An antibody approaching this site on a bacterial HicB-like antitoxin faced an uneven piece of chemistry: a helix crowded with glutamate and aspartate, next to loops and a strand that exposed proline, glycine and phenylalanine. Charged groups are costly to pull out of water unless they find partners, while nonpolar surfaces need a close fit, and one binder had to deal with both.

The target sequence: MRYPIVVHKDSDSDYGVTVPDIPGCFSAGDTLDTAIENAIEAIECHVEGLLIDGEDIPQPGFAEVHHQNPDFEGGTWAIASVDLSKLSGKAKRINITVPERLLTKIDAKATELGENRSNFLVTAAMEYMSKSV

The starting antibody Fv: VH: EVQLQESGPSLVKPSQTLSLTCSVTGDLNFRIYLSWIRKFPGNKLEYMGYISSRGGTYYHPSLKSRISITRDTSKNQYYLQLNSVTTEDTATYYCARNTLRYWGQGTSVTVSS VL: DIVLTQSPATLSVTPGDSVSLSCRASQSIYNYLHWYQQKSHESPRLLIKYASESMSGIPSRFSGSGSGTDFTLSINSVETEDFGMYFCQQLKQENFTFGGGTKLEIK

Predicted complex (target, then binder):
């Protein structure tokens, strides 16, 4: 997900950041780089909270539309990239039944790839679900 | 099922520091922005500020000289300190998380000599 | 700062009546407005987000409308559990100003 952000600074303040497509999402920093970095974290935290609460995630709008808004006049525009796959909720412990010989092969392959059993199984399931029908 | 519970003194004398705790319980596998809000007699609400998941803070400009919001992540506790209180600080104090969708039950504080 | 003015301050109704609560902003806040309900001895509850979007689990008799500076919370066929305080809140500025509230009470 790529959210437009607008950075502004008054002469006597830190850099402030507004996220036009996520109302109520703000950040700041003492440099432009830290303001942008803090904006990415603020977006991630805000979106994560919405997911936990069962809310829809605001879709990014077009930066060109926001550029026409006089409230953002004079700001510096950037794009914040947010990886939603890293915002997954709490891991849930489950129990499954696997034939003993197959489990031995699973564990051996996971070890060969430098993964634990759980990560191996999750990766395999994701790959299987991505196949075309 | 993240739960918020405010605690602290119900009576504070003028010029003292008001200190409140918000305890967060339940499954905490996600980042929390924790906000403080107060409700005055007469039903006026005031947003006081927040602490971010990285410990960064925002304070309402009218409170900036007197307010401190801190946390202890090992205890899942968040703290409000308001210095040099007056009778004008008498209110019910709430903590709320992230989108202000979930609020604690509130704790009433009276500032009186 | 953005000022939110709620009217009326008190609204006395009989259960079954339909009512509208007003919130006016001192400048355009687009649709960046939340509505909260607070019943006696309870915490505020978010009813309507972004002026018109009902939160999950909110009865369908509640609806929000408006944009810019004029916003309305409507309650069709008020029920006895609806009595309490109603607040609007802006999300355009980081200070998150609230309106002064409307008390909905039984006539």
């Amino acid at each position: 997900m790529r959210y437009p952000i607008v950075v502004h600074k008054d002469s006597d303040s830190d850099y402030g950041v507004t996220v036009p497509d996520i109302p109520g999402c703000f950040s700041a920093g003492d440099t432009l780089d830290t303001a942008i970095e803090n904006a990415i974290e603020a977006i991630e935290c805000h979106v994560e909270g919405l997911l936990i609460d069962g809310e829809d995630i605001p879709q990014p709008g077009f930066a060109e539309v926001h550029h026409q808004n006089p409230d953002f006049e004079g700001g510096t525009w950037a794009i914040a990239s947010v990886d939603l796959s890293k915002l997954s909720g709490k891991a849930k412990r489950i129990n499954i039944t696997v034939p003993e010989r197959l489990l031995t092969k699973i564990d051996a392959k996971a070890t060969e790839l430098g993964e634990n059993r759980s990560n191996f199984l999750v990766t395999a399931a994701m790959e299987y679900m991505s196949k075309s029908v | 099922e993240v739960q918020l519970q405010e605690s602290g003194p119900s009576l504070v004398k003028p010029s003292q520091t008001l200190s409140l705790t918000c305890s967060v319980t339940g499954d905490l596998n996600f980042r929390i922005y924790l906000s403080w809000i107060r409700k005055f007699p007469g039903n006026k609400l005031e947003y006081m500020g927040y602490i971010s998941s990285r410990g960064g803070t925002y304070y309402h400009p009218s409170l900036k000289s007197r307010i401190s919001i801190t946390r202890d992540t090992s205890k899942n506790q968040y703290y409000l300190q308001l210095n040099s209180v007056t009778t004008e600080d008498t209110a019910t104090y709430y903590c709320a998380r992230n989108t202000l969708r979930y609020w604690g039950q509130g704790t009433s504080v009276t500032v009186s000599s | 700062d953005i000022v939110l003015t709620q009217s009326p301050a008190t609204l006395s109704v009989t259960p079954g009546d339909s009512v509208s609560l007003s919130c006016r902003a001192s400048q355009s806040i687009y649709n960046y407005l939340h509505w909260y309900q607070q019943k006696s001895h309870e915490s505020p509850r978010l009813l309507i987000k972004y002026a018109s979007e009902s939160m999950s689990g909110i009865p369908s008799r509640f609806s929000g409308s408006g944009s810019g500076t004029d916003f309305t919370l409507s309650i069709n066929s008020v029920e006895t559990e609806d009595f309490g305080m109603y607040f609007c809140q802006q999300l355009k500025q980081e200070n998150f100003t609230f309106g002064g509230g409307t008390k909905l009470e039984i006539k």

All structures here were computed, and every verdict reflects a predicted interface rather than a measured affinity. Binder residues carry HC or LC for the heavy or light chain (written VH and VL in the sequences), and residues without a prefix belong to the target. Numbering runs sequentially along each chain, not by an antibody scheme.

## Variant 1: HC F30Y

HC F30Y, in CDR-H1, was predicted to be neutral. The phenylalanine lay against E48 and I52 on the target helix, and tyrosine covered the same residues without finding a partner for its hydroxyl. Polar contacts shifted elsewhere with no net benefit, and the starting design stayed in place.

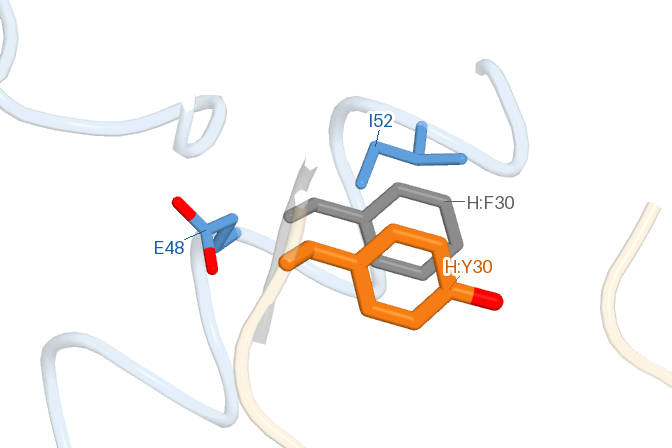
HC F30Y beside E48 and I52, with the old side chain in gray, the new one in orange and target residues in blue. The close-ups each come from a single predicted structure, whose polar contacts are dashed; a bond that most other predictions lack is treated as absent in the text.

## Variant 2: HC T99N and LC E94Q

With HC T99N in CDR-H3 and LC E94Q in CDR-L3, the modelled interface improved. HC T99 had touched L50 and hydrogen-bonded to D53, whereas asparagine rested against H46 and hydrogen-bonded to it. LC Q94 kept the glutamate's contact with F26 while shedding a negative charge, plausibly useful against an acidic target. Elsewhere, a salt bridge formed between HC K64 and D14, and one between HC R97 and D53 disappeared. Neither mutation could be credited alone, and both were carried forward.

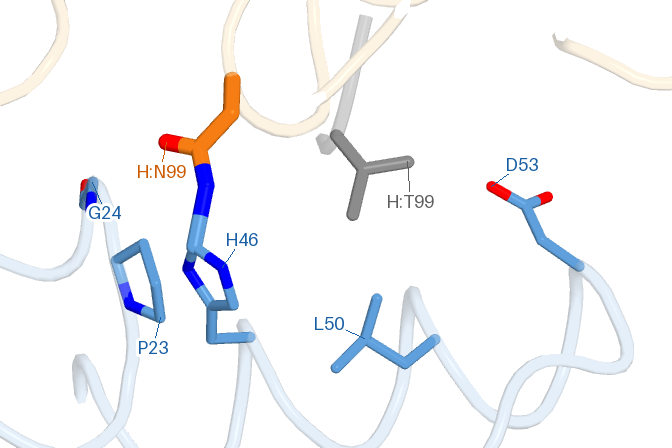
HC T99N with target residues P23, G24, H46, L50 and D53.

## Variant 3: HC N29T

HC N29T scored level with the best design so far. This CDR-H1 position made a backbone hydrogen bond to S88 both before and after the mutation, which probably explains why the side chain mattered little. Asparagine was retained.

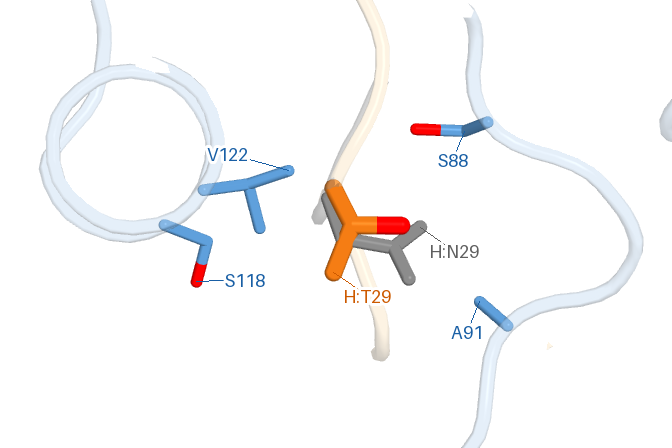
HC N29T near S88, A91, S118 and V122, with the old binder superimposed on the new pose.

## Variant 4: HC R54K and HC R101Y

The pair HC R54K and HC R101Y was predicted to be deleterious. In CDR-H2, HC K54 preserved the arginine's contact and backbone hydrogen bond with E41. In CDR-H3, HC R101 had formed salt bridges with D53 and E55, and tyrosine merely lay against L50 and E55. Losing that charge pairing seemed the likelier cause, although this variant could not separate the mutations. Both were dropped.

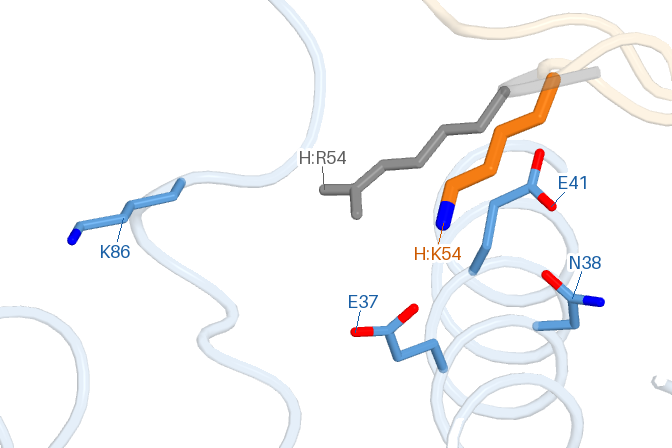
HC R54K with target residues E37, N38, E41 and K86.

## Variant 5: HC R101K

The calculation was indifferent to HC R101K. Lysine reproduced the salt bridges to D53 and E55, suggesting that this acidic pair called for a positive charge on a long side chain, without requiring arginine's guanidinium group in particular. Arginine stayed.

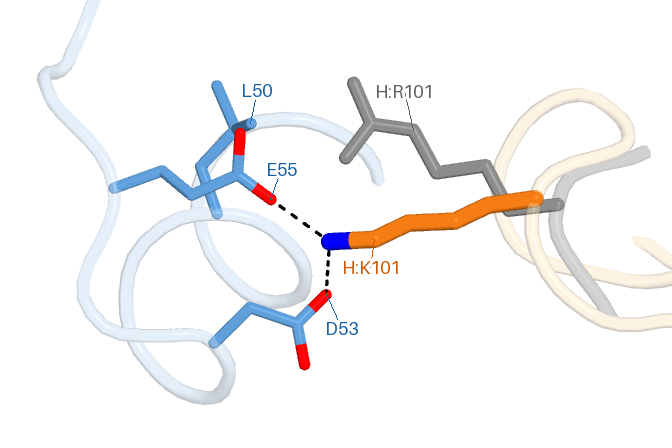
HC R101K alongside L50, D53 and E55.

## Variant 6: HC Y102I and LC F96Y

Combining HC Y102I with LC F96Y left the predicted interface about as good as before. HC Y102, in CDR-H3, had touched and hydrogen-bonded to D53, while isoleucine made no consistent contact. In CDR-L3, LC Y96 sat against F26 as phenylalanine had. The bond to D53 may have been dispensable, or new contacts such as HC Y58 against A28 may have compensated. Neither mutation was kept.

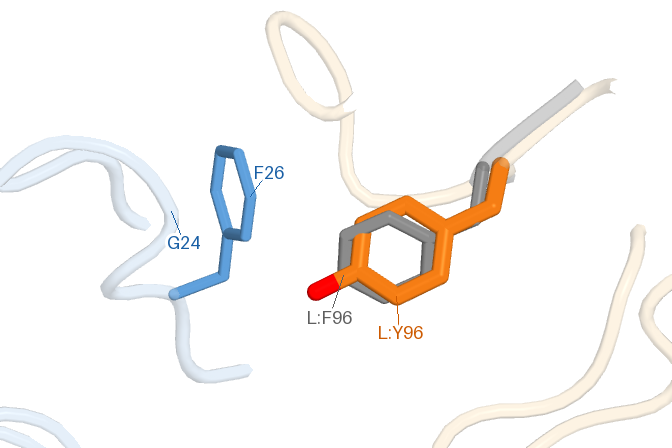
LC F96Y near G24 and F26, with the old binder overlaid on the new pose.

## Variant 7: HC N99E

The HC N99E variant was predicted to bind more weakly. Glutamate still touched and hydrogen-bonded to H46, so lost contacts did not explain the result. A reasonable inference is that a carboxylate was costly to bury here, close to an already acidic helix, where a neutral amide could bond without that penalty. Asparagine remained.

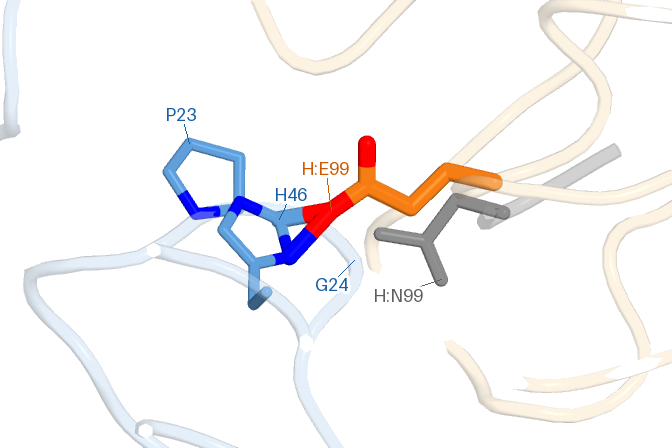
HC N99E with P23, G24 and H46 of the target.

## Variant 8: HC N98T and LC Y50L

HC N98T together with LC Y50L was predicted to be neutral. HC position 98, in CDR-H3, stayed marginal: asparagine had grazed G49, and threonine only brushed C45 and H46. In CDR-L2, leucine took over the tyrosine's contact with P23, consistent with a proline ring accepting either aliphatic or aromatic cover. The pair was set aside.

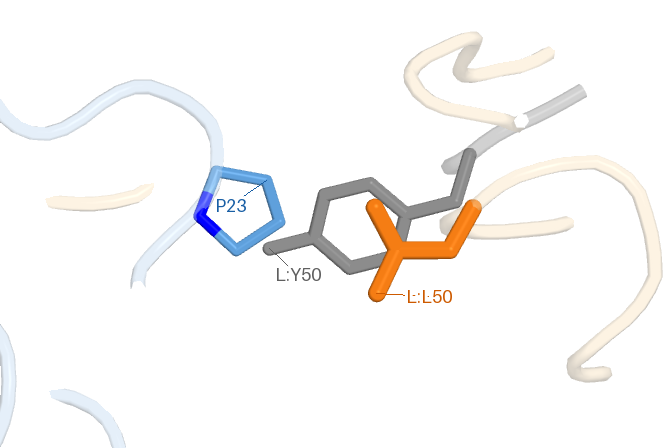
LC Y50L next to target residue P23.

## Variant 9: HC F30Y

HC F30Y, now made in the design carrying HC N99 and LC Q94, scored above the best design so far and was adopted. Tyrosine again lay against E48 and I52, and the only difference elsewhere was a lost contact between LC K92 and D71. A ring with a polar tip may suit this partly charged surface, but the contacts did not explain why a mutation that was neutral in variant 1 helped here.

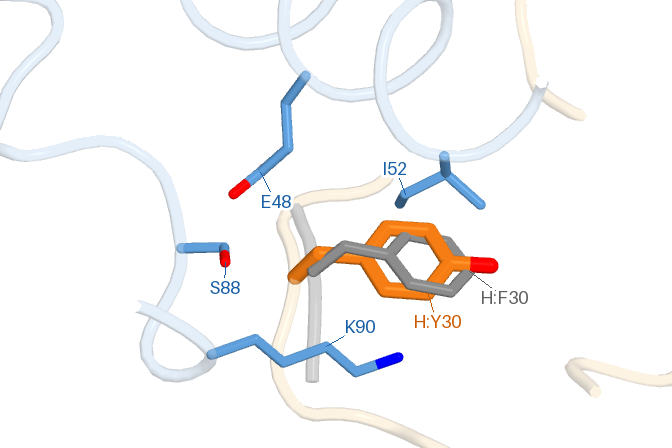
HC F30Y among target residues E48, I52, S88 and K90.

## Variant 10: LC L91R

The modelled interface deteriorated sharply with LC L91R. This CDR-L3 leucine had fitted against P23 and G24, whereas arginine made only glancing contact with G24 and F26. Proline and glycine offer no charged side chain to pair with, so the mutation probably gave up a snug nonpolar fit and placed a charge where it had no partner. An acidic target evidently did not welcome positive charge everywhere, and leucine stayed.

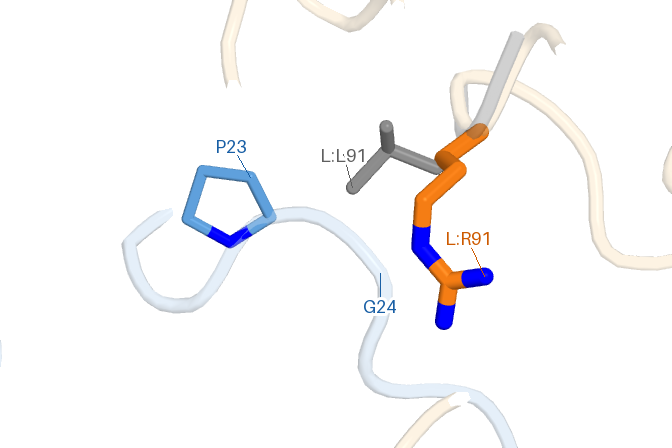
LC L91R beside P23 and G24.

## Variant 11: LC Y32L and LC L91D

LC Y32L with LC L91D was strongly disfavored by the calculation. In CDR-L1, leucine kept the contact with P23 but could not replace the tyrosine's hydrogen bond to the P20 backbone. LC D91 touched G24 but no longer reached P23. Either mutation could have contributed, though together with variant 10 the result suggested that LC position 91 tolerated neither sign of charge. Both were discarded.

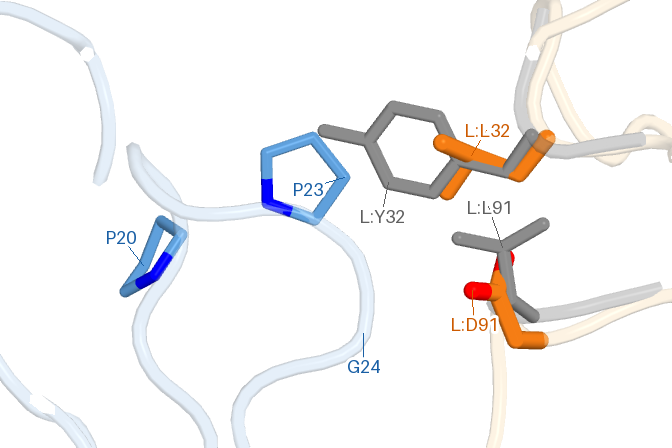
LC L91D and LC Y32L with target residues P20, P23 and G24.

## Variant 12: HC S53K

HC S53K, in CDR-H2, made no appreciable difference to the prediction. Serine had hydrogen-bonded to E41 through both its side chain and its backbone, and lysine kept only the backbone bond. No salt bridge formed, so placing a cation near a glutamate was not enough to pair them. Serine was retained.

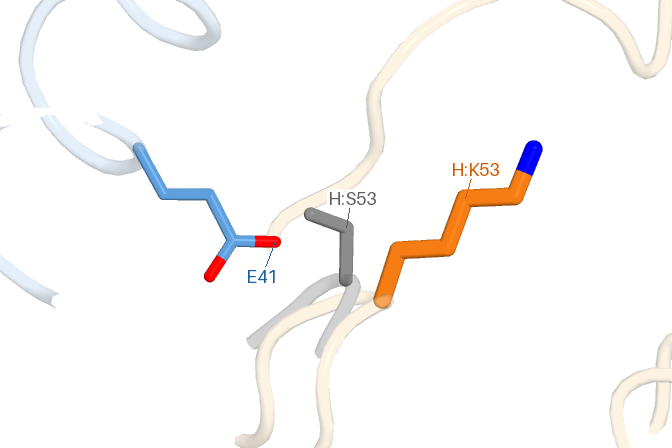
HC S53K next to target residue E41.

## Variant 13: HC S52L

With HC S52L, the design was predicted to bind more tightly. The CDR-H2 serine had hydrogen-bonded to E41, while leucine spread across N38, E41 and A42. Nearby, HC S53 lost its side-chain bond to E41, and HC Y33 exchanged contact with E41 for contact with H46. Covering the alanine and the carbon portions of its polar neighbors probably outweighed hydrogen bonds that water could also supply. This became the best design so far.

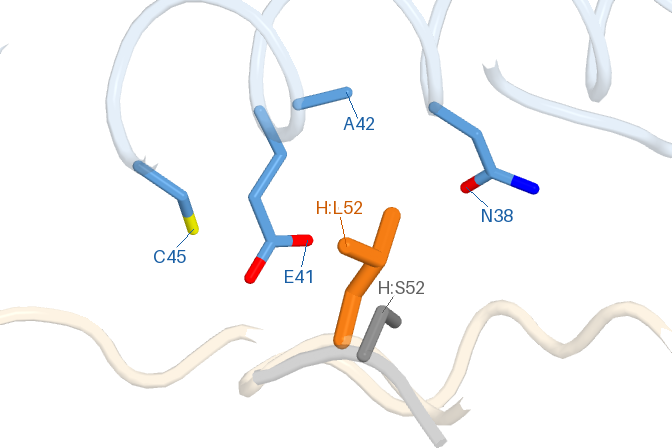
HC S52L with N38, E41, A42 and C45 of the target.

## Variant 14: HC R101Y

HC R101Y on its own scored below the best design so far. As in variant 4, salt bridges to D53 and E55 gave way to contact with L50 and E55, and a new bridge from HC R97 to D53 did not make up the difference. Since lysine had been tolerated, the loss of positive charge was the simplest explanation. The mutation was rejected, and it could plausibly account for the earlier result without any harm from HC R54K.

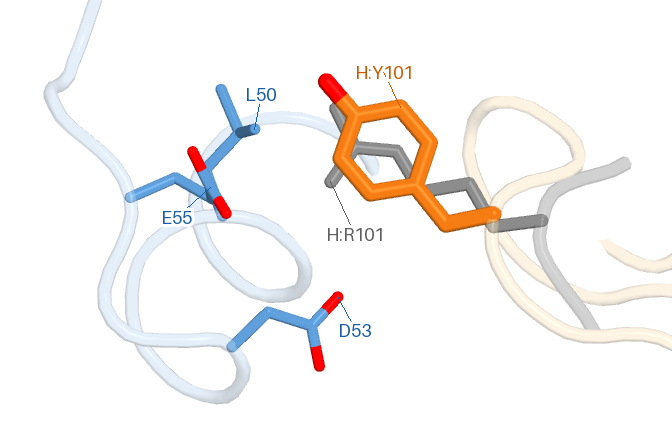
HC R101Y alongside L50, D53 and E55.

## Variant 15: LC Q93L

LC Q93L was predicted to be neutral. Glutamine and leucine alike only skimmed F26 from this CDR-L3 position, so the added hydrophobicity apparently had too little target surface within reach to matter. Glutamine stayed.

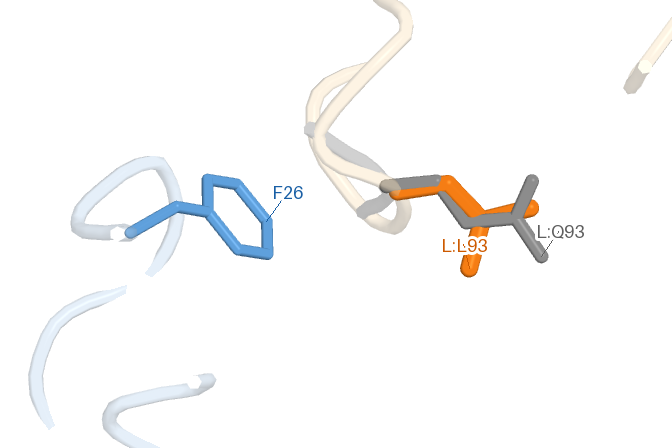
LC Q93L near target residue F26.

## Variant 16: LC K49F

The calculation disfavored LC K49F. This framework lysine had both lain against E55 and formed a salt bridge with it. Phenylalanine kept the contact without the charge pairing, and LC L91 also lost touch with P23. As at HC position 101, an aromatic ring seemed a poor substitute for a cation facing E55, and lysine was kept.

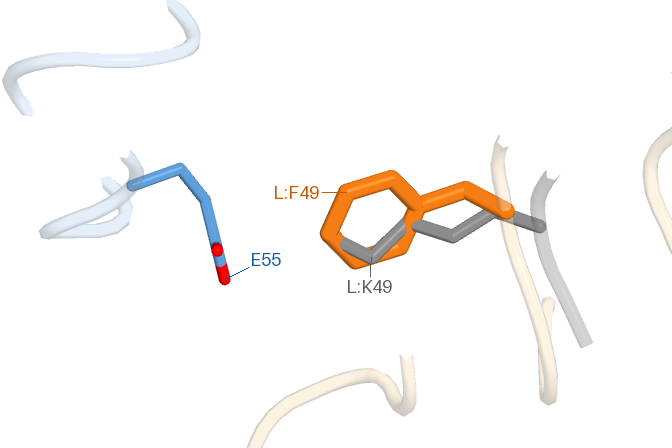
LC K49F beside target residue E55.

## Variant 17: LC L91F

LC L91F scored about the same as the best design so far. Phenylalanine covered P23 and G24 as leucine had. Set against the arginine and aspartate variants, this suggested that nonpolar character mattered more here than exact shape. Leucine was left in place.

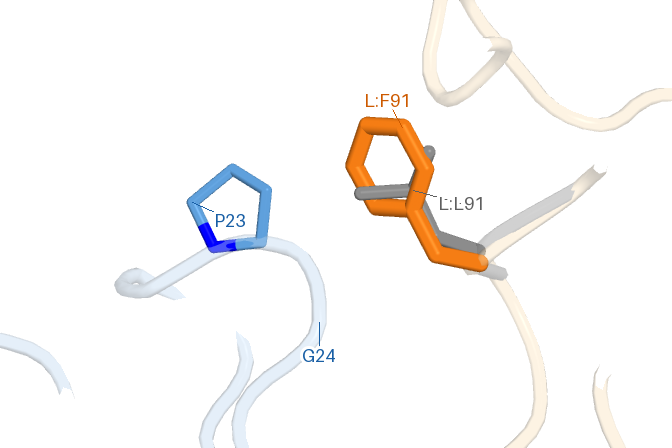
LC L91F with P23 and G24, the old binder superimposed on the new pose.

## What this target wants from a binder

The best design overall was variant 13, which carried HC F30Y, HC S52L, HC T99N and LC E94Q. It scored far above the starting antibody, and its interface was predicted with confidence.

Its sequence: VH: EVQLQESGPSLVKPSQTLSLTCSVTGDLNYRIYLSWIRKFPGNKLEYMGYILSRGGTYYHPSLKSRISITRDTSKNQYYLQLNSVTTEDTATYYCARNNLRYWGQGTSVTVSS VL: DIVLTQSPATLSVTPGDSVSLSCRASQSIYNYLHWYQQKSHESPRLLIKYASESMSGIPSRFSGSGSGTDFTLSINSVETEDFGMYFCQQLKQQNFTFGGGTKLEIK

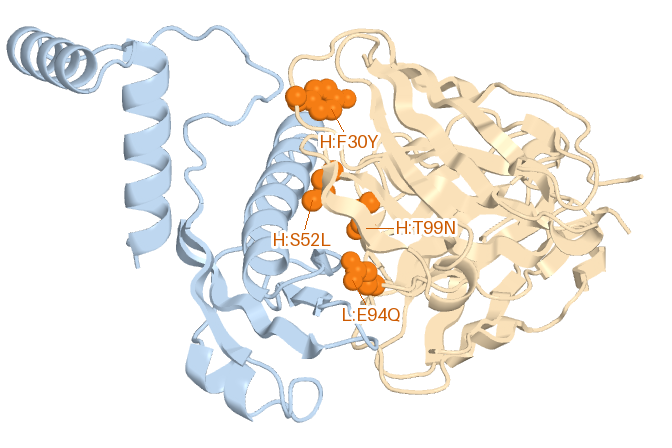
The final complex, with the target in pale blue, the binder in pale orange and side chains that differ from the start as orange spheres.

The predictions favored positive charge where it paired directly with a carboxylate: arginine or lysine at HC 101 for D53 and E55, and lysine at LC 49 for E55. HC R31 and HC R54 formed further salt bridges along the helix at E41, E44 and E48, though their charges were never removed to test them.

Between the charges, the calculation favored well-fitted, uncharged side chains: leucine at HC 52 over N38, E41 and A42, asparagine rather than glutamate at HC 99 against H46, and, depending on background, tyrosine at HC 30 against E48 and I52. The P23 and G24 patch was best served by leucine or phenylalanine at LC 91, with LC Y32 and LC Y50 also covering the proline and LC Q94 and LC F96 meeting F26.

The changes to avoid, by these predictions, were a charge at LC 91, an acid at HC 99, and aromatic replacements for the cations facing E55.